# Designing a nanobody against a heme-binding protein

The target is a heme-binding protein from Pseudomonadota, possibly a single domain of it: MELPTKKVLTLEAAKAAMAACEATANRNGWKVVIAIVDDGGHAILVQRLDGTQWSSIDTALGKARAAIAWKRPTRLLEEMVNTGRTSFLSVPGPFAFLQGAVPVETGGQVIGAIGVSGVKASDDEIVAIAGAAVIT

The starting binder is a nanobody (VHH): QLQLVESGGGLVQAGGSLRLSCTASGSTSDMGWFRQGPGKEREFVAVIFKIGDKTYYVDSVKGRFTISRDNAKNTLYLQMNSLKSEDTAVYYCAASRSEYRPLKYWGKGTRVTVSS

Residues are numbered sequentially along each chain, not by an antibody scheme. All structures and binding effects here are computed predictions, not experimental findings.

The site combines a nonpolar helical patch, target I126, I129 and A133, with charged neighbours such as R72, R75, E79 and the strand residue E105. Binder F34, F44 and W106 cover the patch, joined by F49 and Y56 from the CDR2 region. In CDR3, binder Y100 lies against target P73, R75 and L76, while R101 and P102 meet target E105.

Each variant is made from, and compared with, the reference, meaning the best design so far.

## CDR3 and the strand around target E105

Computationally, the binder carrying Y100F and R101E binds far less favorably than the starting design. In the reference, binder Y100 hydrogen-bonds to target E79, and binder R101 forms a salt bridge with target E105, though it also lies near the positive target R72. The variant has no reliable bound structure. Phenylalanine lacks the hydroxyl, and glutamate would face E105 with a like charge. Either could hurt, and the pair does not separate them.

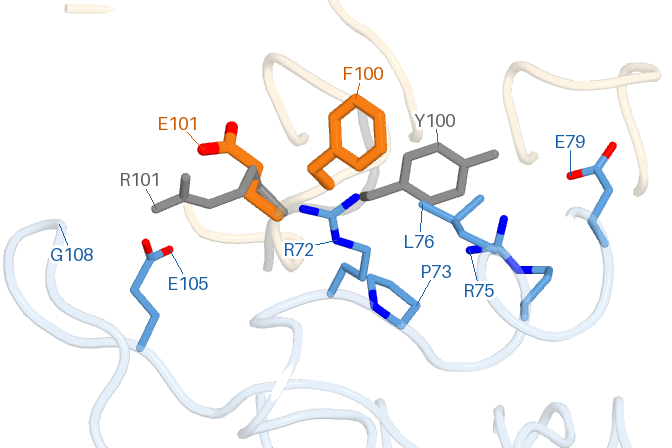
Y100F and R101E near target R72, E79 and E105, with old side chains in gray, new ones in orange and target residues in blue. Dashes in these pictures mark polar contacts in a single prediction; the text follows the consensus of the predictions, so the two can differ.

With K104Y, predicted binding improves. Binder K104 only grazes target E105 and T106, whereas the tyrosine hydrogen-bonds to the backbone of target G107 and rests against T136. Its neighbours adjust too: binder R101 gains target V110 and a hydrogen bond to the G108 backbone, while binder Y100 trades target P73 and R75 for R72. The benefit may therefore come from the seating of the whole loop. This variant becomes the reference.

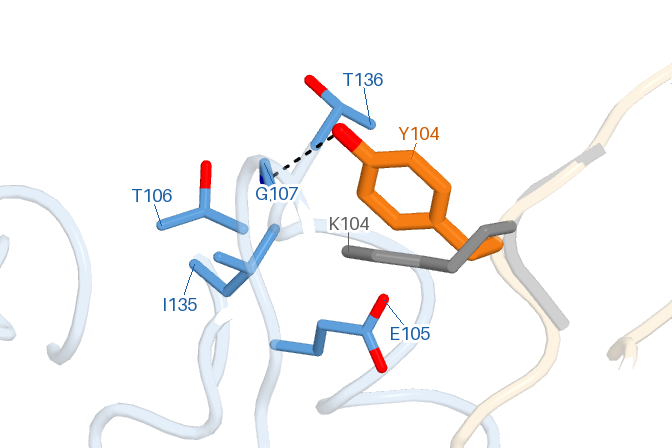
K104Y beside target E105, T106, G107 and T136.

The predicted verdict on E99F with P102D is greatly reduced binding. In the reference, binder E99 leans on target L76 and binder P102 on target E105, but the variant cannot be placed with confidence. Aspartate would remove proline's backbone restraint and put an acid beside E105, a plausible cost, though E99F may also contribute.

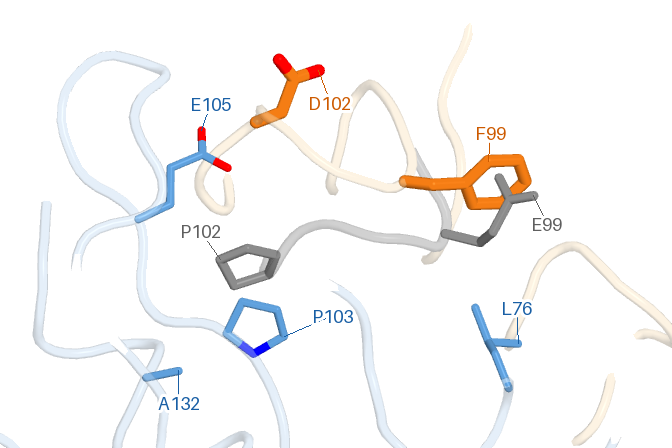
E99F and P102D laid onto the reference pose, near target L76, P103 and E105.

## The surface around target R75 and L76

The binder carrying F49H is computed to bind far less favorably than the reference. Binder F49 sits against target R75 and I129, where a phenyl ring can suit both the arginine's flat charged group and the isoleucine's hydrocarbon. Histidine is smaller and more polar, so it may fill this space poorly, although no dependable pose is available to show it.

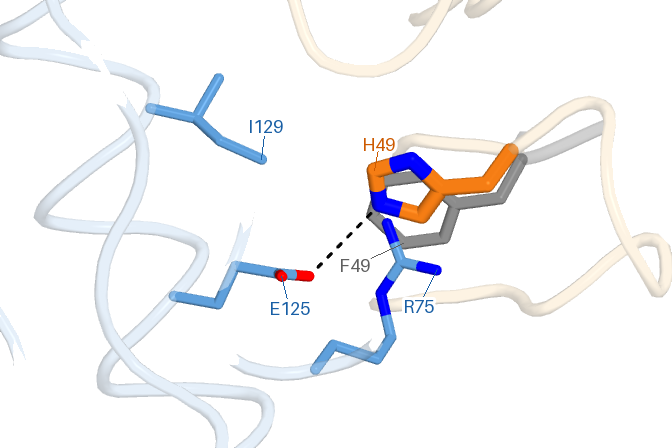
F49H among target R75, E125 and I129.

With F49W, modelled binding weakens sharply. Tryptophan keeps an aromatic face for target R75 and I129, yet the complex becomes uncertain. Aromaticity alone seems insufficient, and the larger ring may not fit.

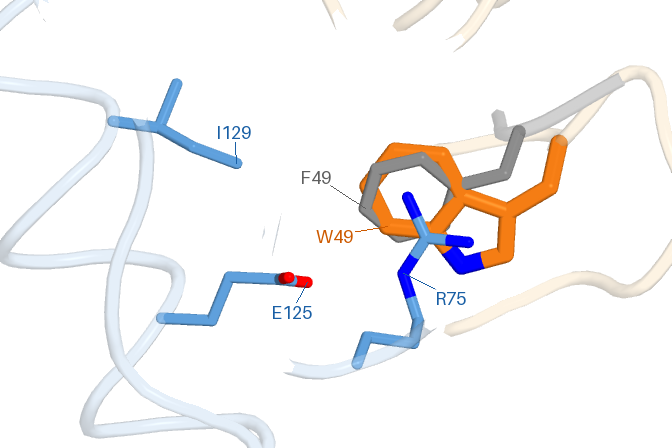
F49W among target R75, E125 and I129.

The computed verdict on E99Y is much reduced binding. Binder E99 touches target L76, which might seem a good partner for a ring, but no trustworthy pose emerges. That contact does not explain the loss; added bulk or the removal of negative charge could matter.

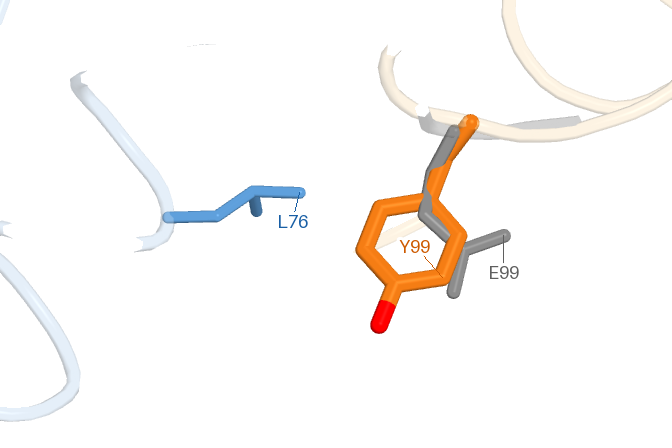
E99Y laid onto the reference pose, beside target L76.

Computationally, the F49Q binder fares far worse than the reference. Glutamine offers target R75 and I129 a flexible polar amide instead of a rigid ring. Its placement is unresolved, but lost nonpolar packing is a reasonable inference.

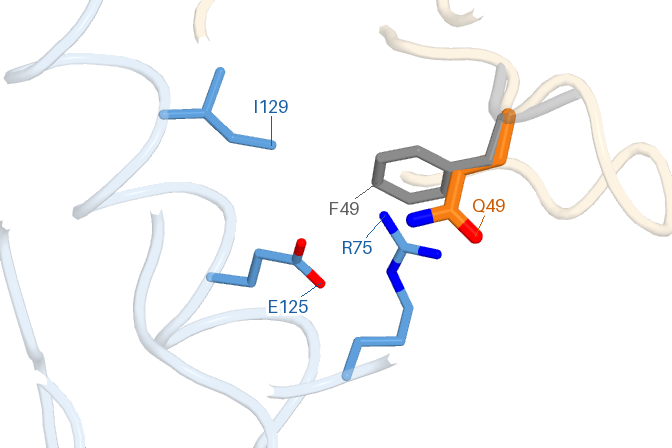
F49Q laid onto the reference pose, with target R75, E125 and I129.

With F49M, predicted binding falls steeply, and again no clear pose results. Methionine is hydrophobic and could in principle suit target I129, so the position appears to need phenylalanine's flat shape as well as its nonpolar character.

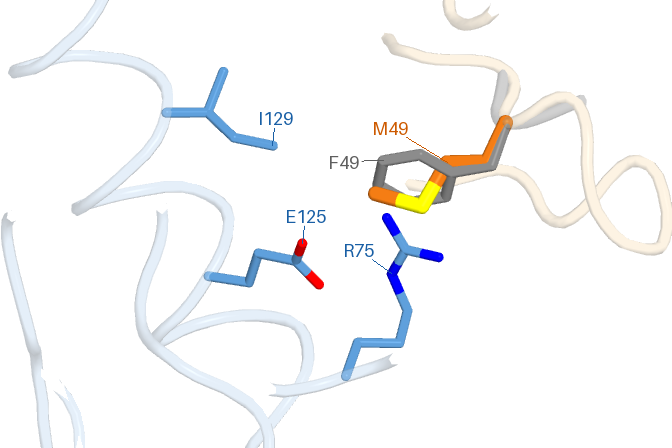
F49M laid onto the reference pose, with target R75, E125 and I129.

## Polar contacts at target E105 and Q99

The modelled verdict on R101T is a large loss of binding. Binder R101 pairs with target E105, lies along V110 and hydrogen-bonds to the G108 backbone. Threonine is neutral and probably too short to span these partners, though the variant's own contacts cannot be assigned.

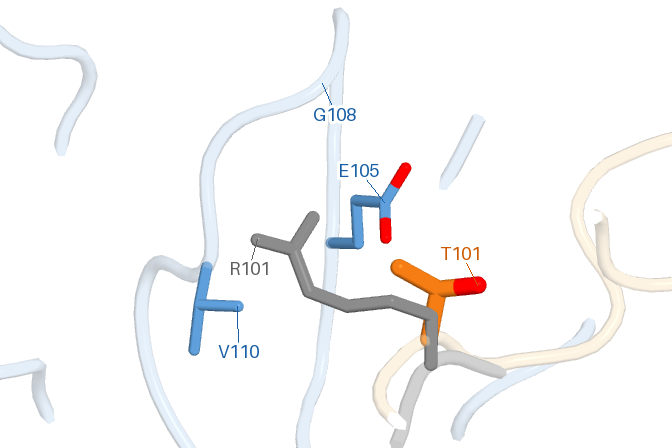
R101T laid onto the reference pose, near target E105, G108 and V110.

The binder carrying Y56E is predicted to bind more favorably than the reference. Like the tyrosine, glutamate hydrogen-bonds to target Q99 and lies against S122 and I126, so these contacts do not require a ring. It also brings a negative charge near target E125, which would ordinarily be a penalty. The contacts thus leave the gain unexplained. Y56E joins K104Y in the reference.

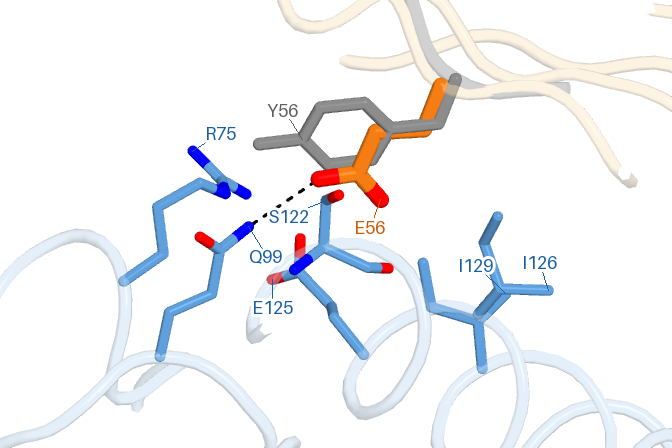
Y56E with target Q99, S122, E125 and I126.

## CDR2 and CDR3 together

With F49I and R101T, computed binding weakens greatly, leaving no credible pose. The pair removes both the ring against target R75 and I129 and the salt bridge to target E105. Since R101T is already damaging alone in the preceding reference, this says little about isoleucine itself.

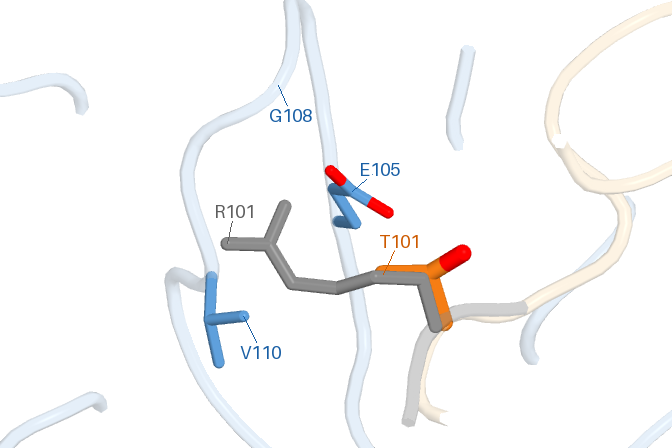
R101T near target E105, G108 and V110.

The predicted verdict on I51N with P102Y is much weaker binding. In the reference, binder I51 only brushes target L76 and E79, while binder P102 rests on target E105. The variant's arrangement is uncertain. A bulky tyrosine could disturb the CDR3 turn, or asparagine could alter CDR2, and neither effect is isolated.

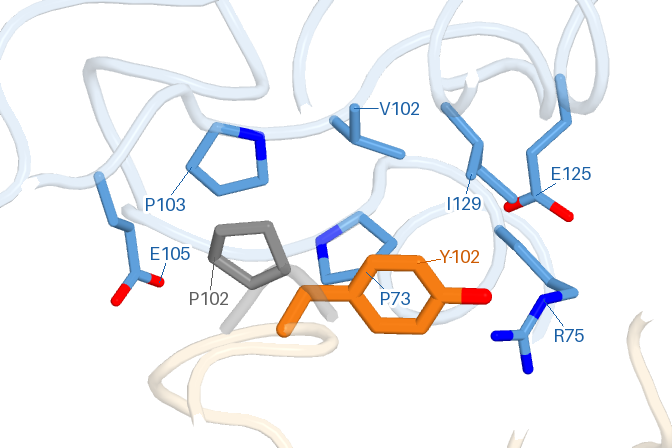
P102Y near target R75, P103, E105 and I129.

Computationally, the binder carrying I51L and Y104K binds more favorably than the reference. Leucine settles against target E79, which isoleucine scarcely reaches. The restored lysine gives up the tyrosine's contacts with target G107 and T136 but now forms a salt bridge with E105, absent in the starting design. Binder Y100 also gains a hydrogen bond to target R72.

Neither mutation can take sole credit, but K104 shows that one residue can make different contacts in different backgrounds. Both are kept, so the reference now differs from the start by I51L and Y56E.

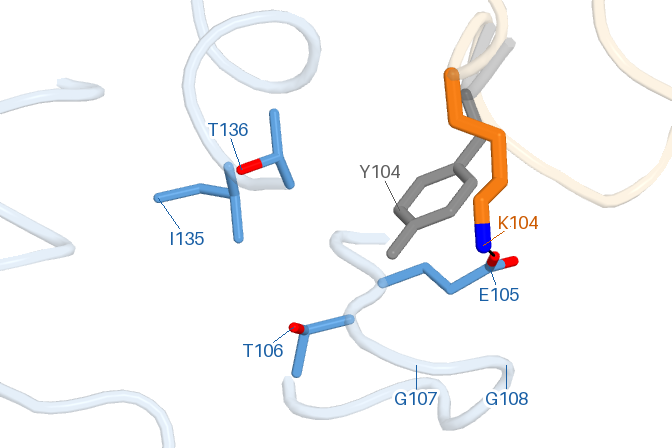
Y104K beside target E105, G107 and T136.

With F49N and L51V, modelled binding drops sharply. In the reference, binder F49 contacts target R75, E125 and I129, and binder L51 contacts target E79. Both replacements are shorter and may lose that reach, though there is no reliable pose to inspect. The single mutations at position 49 make F49N a likely contributor without clearing L51V.

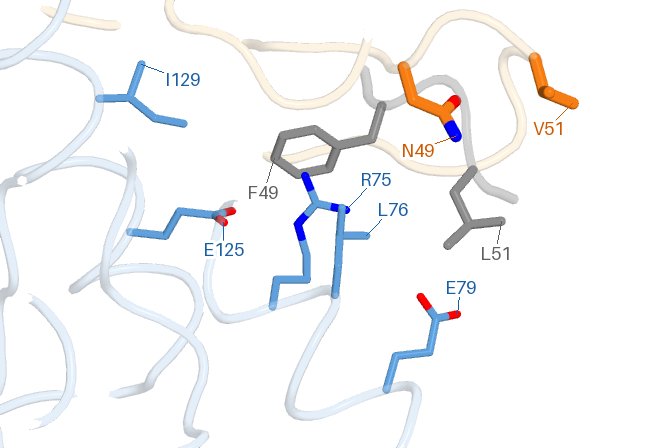
F49N and L51V near target R75, E79, E125 and I129.

## Binder position 56 and the helix at target S122

The computed verdict on E56Y with E99P is greatly reduced binding. Tyrosine keeps the contacts with target Q99, S122 and I126 and removes the like charge near E125. Proline, like binder E99 in this reference, only skims target P73 and L76. Binder Y100 loses its hydrogen bond to target R72, but these modest changes hardly account for so large a drop.

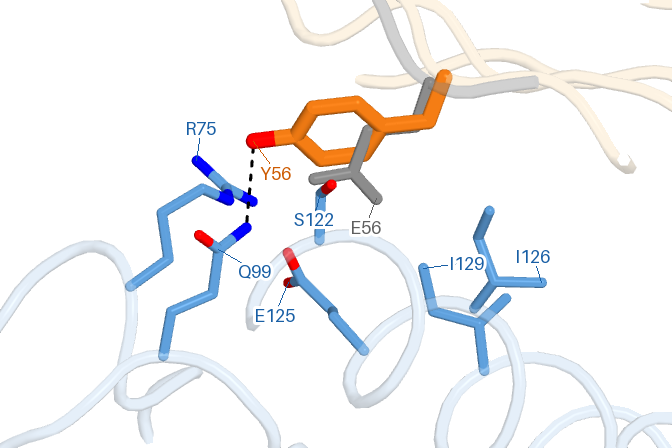
E56Y, from the double mutant, with target Q99, S122, E125 and I126.

The binder carrying E56Y alone is predicted to bind far less favorably than the reference. Tyrosine again hydrogen-bonds to target Q99, and it packs against Q99, S122 and I126. Farther away, binder Y100 loses its hydrogen bond to target R72, and binder R101 loses contact with target V110. A large loss therefore does not require E99P. Position 56 may influence how CDR3 sits on the target.

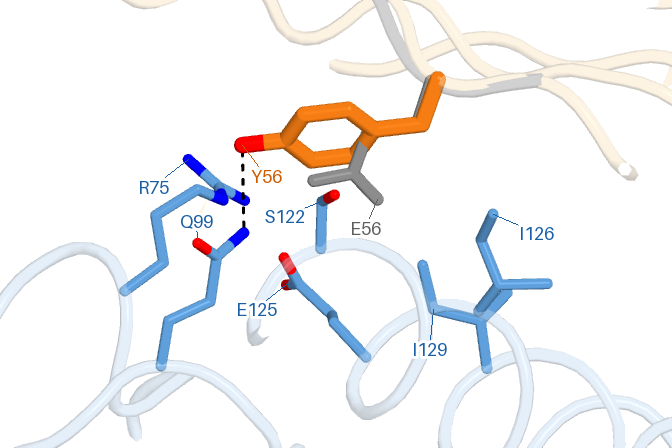
E56Y alone, with target Q99, S122, E125 and I126.

## The whole interface

The best design carries I51L and Y56E and is predicted to bind far better than the start. Its sequence is: QLQLVESGGGLVQAGGSLRLSCTASGSTSDMGWFRQGPGKEREFVAVIFKLGDKTEYVDSVKGRFTISRDNAKNTLYLQMNSLKSEDTAVYYCAASRSEYRPLKYWGKGTRVTVSS

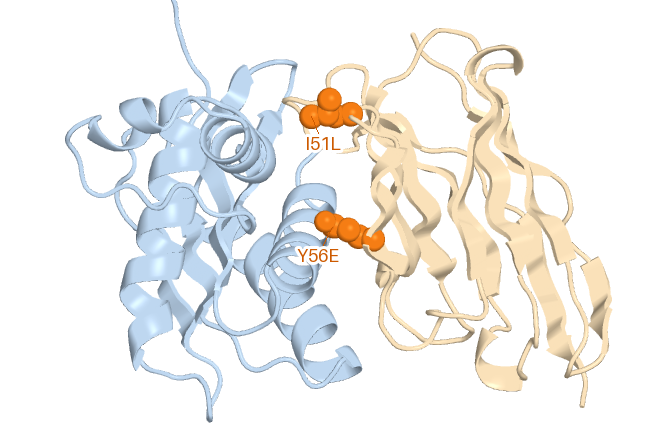
The final complex, with the target in pale blue, the binder in pale orange and the I51L and Y56E side chains as orange spheres.

The predictions favor a binder that covers target I126, I129 and A133 with aromatic side chains. Binder F34, F44 and W106 do this, though they are never varied. Position 49 calls for phenylalanine, since polar, larger and flexible replacements all fare much worse.

Around target E105, the favored binder offers positive charge and reach through R101, supported by P102 and, in this background, K104. Binder Y100 supplies a ring against target L76 and a hydrogen bond to R72. At position 56, glutamate is preferred over tyrosine despite nearby target E125. Leucine at 51 reaches target E79, although its benefit is seen only together with Y104K.

The predictions argue against replacing binder F49, trading R101 for a short neutral residue, or putting tyrosine at 56 or 99. Acids at 101 or 102, and other replacements of P102, also look risky, but that evidence comes only from paired mutations.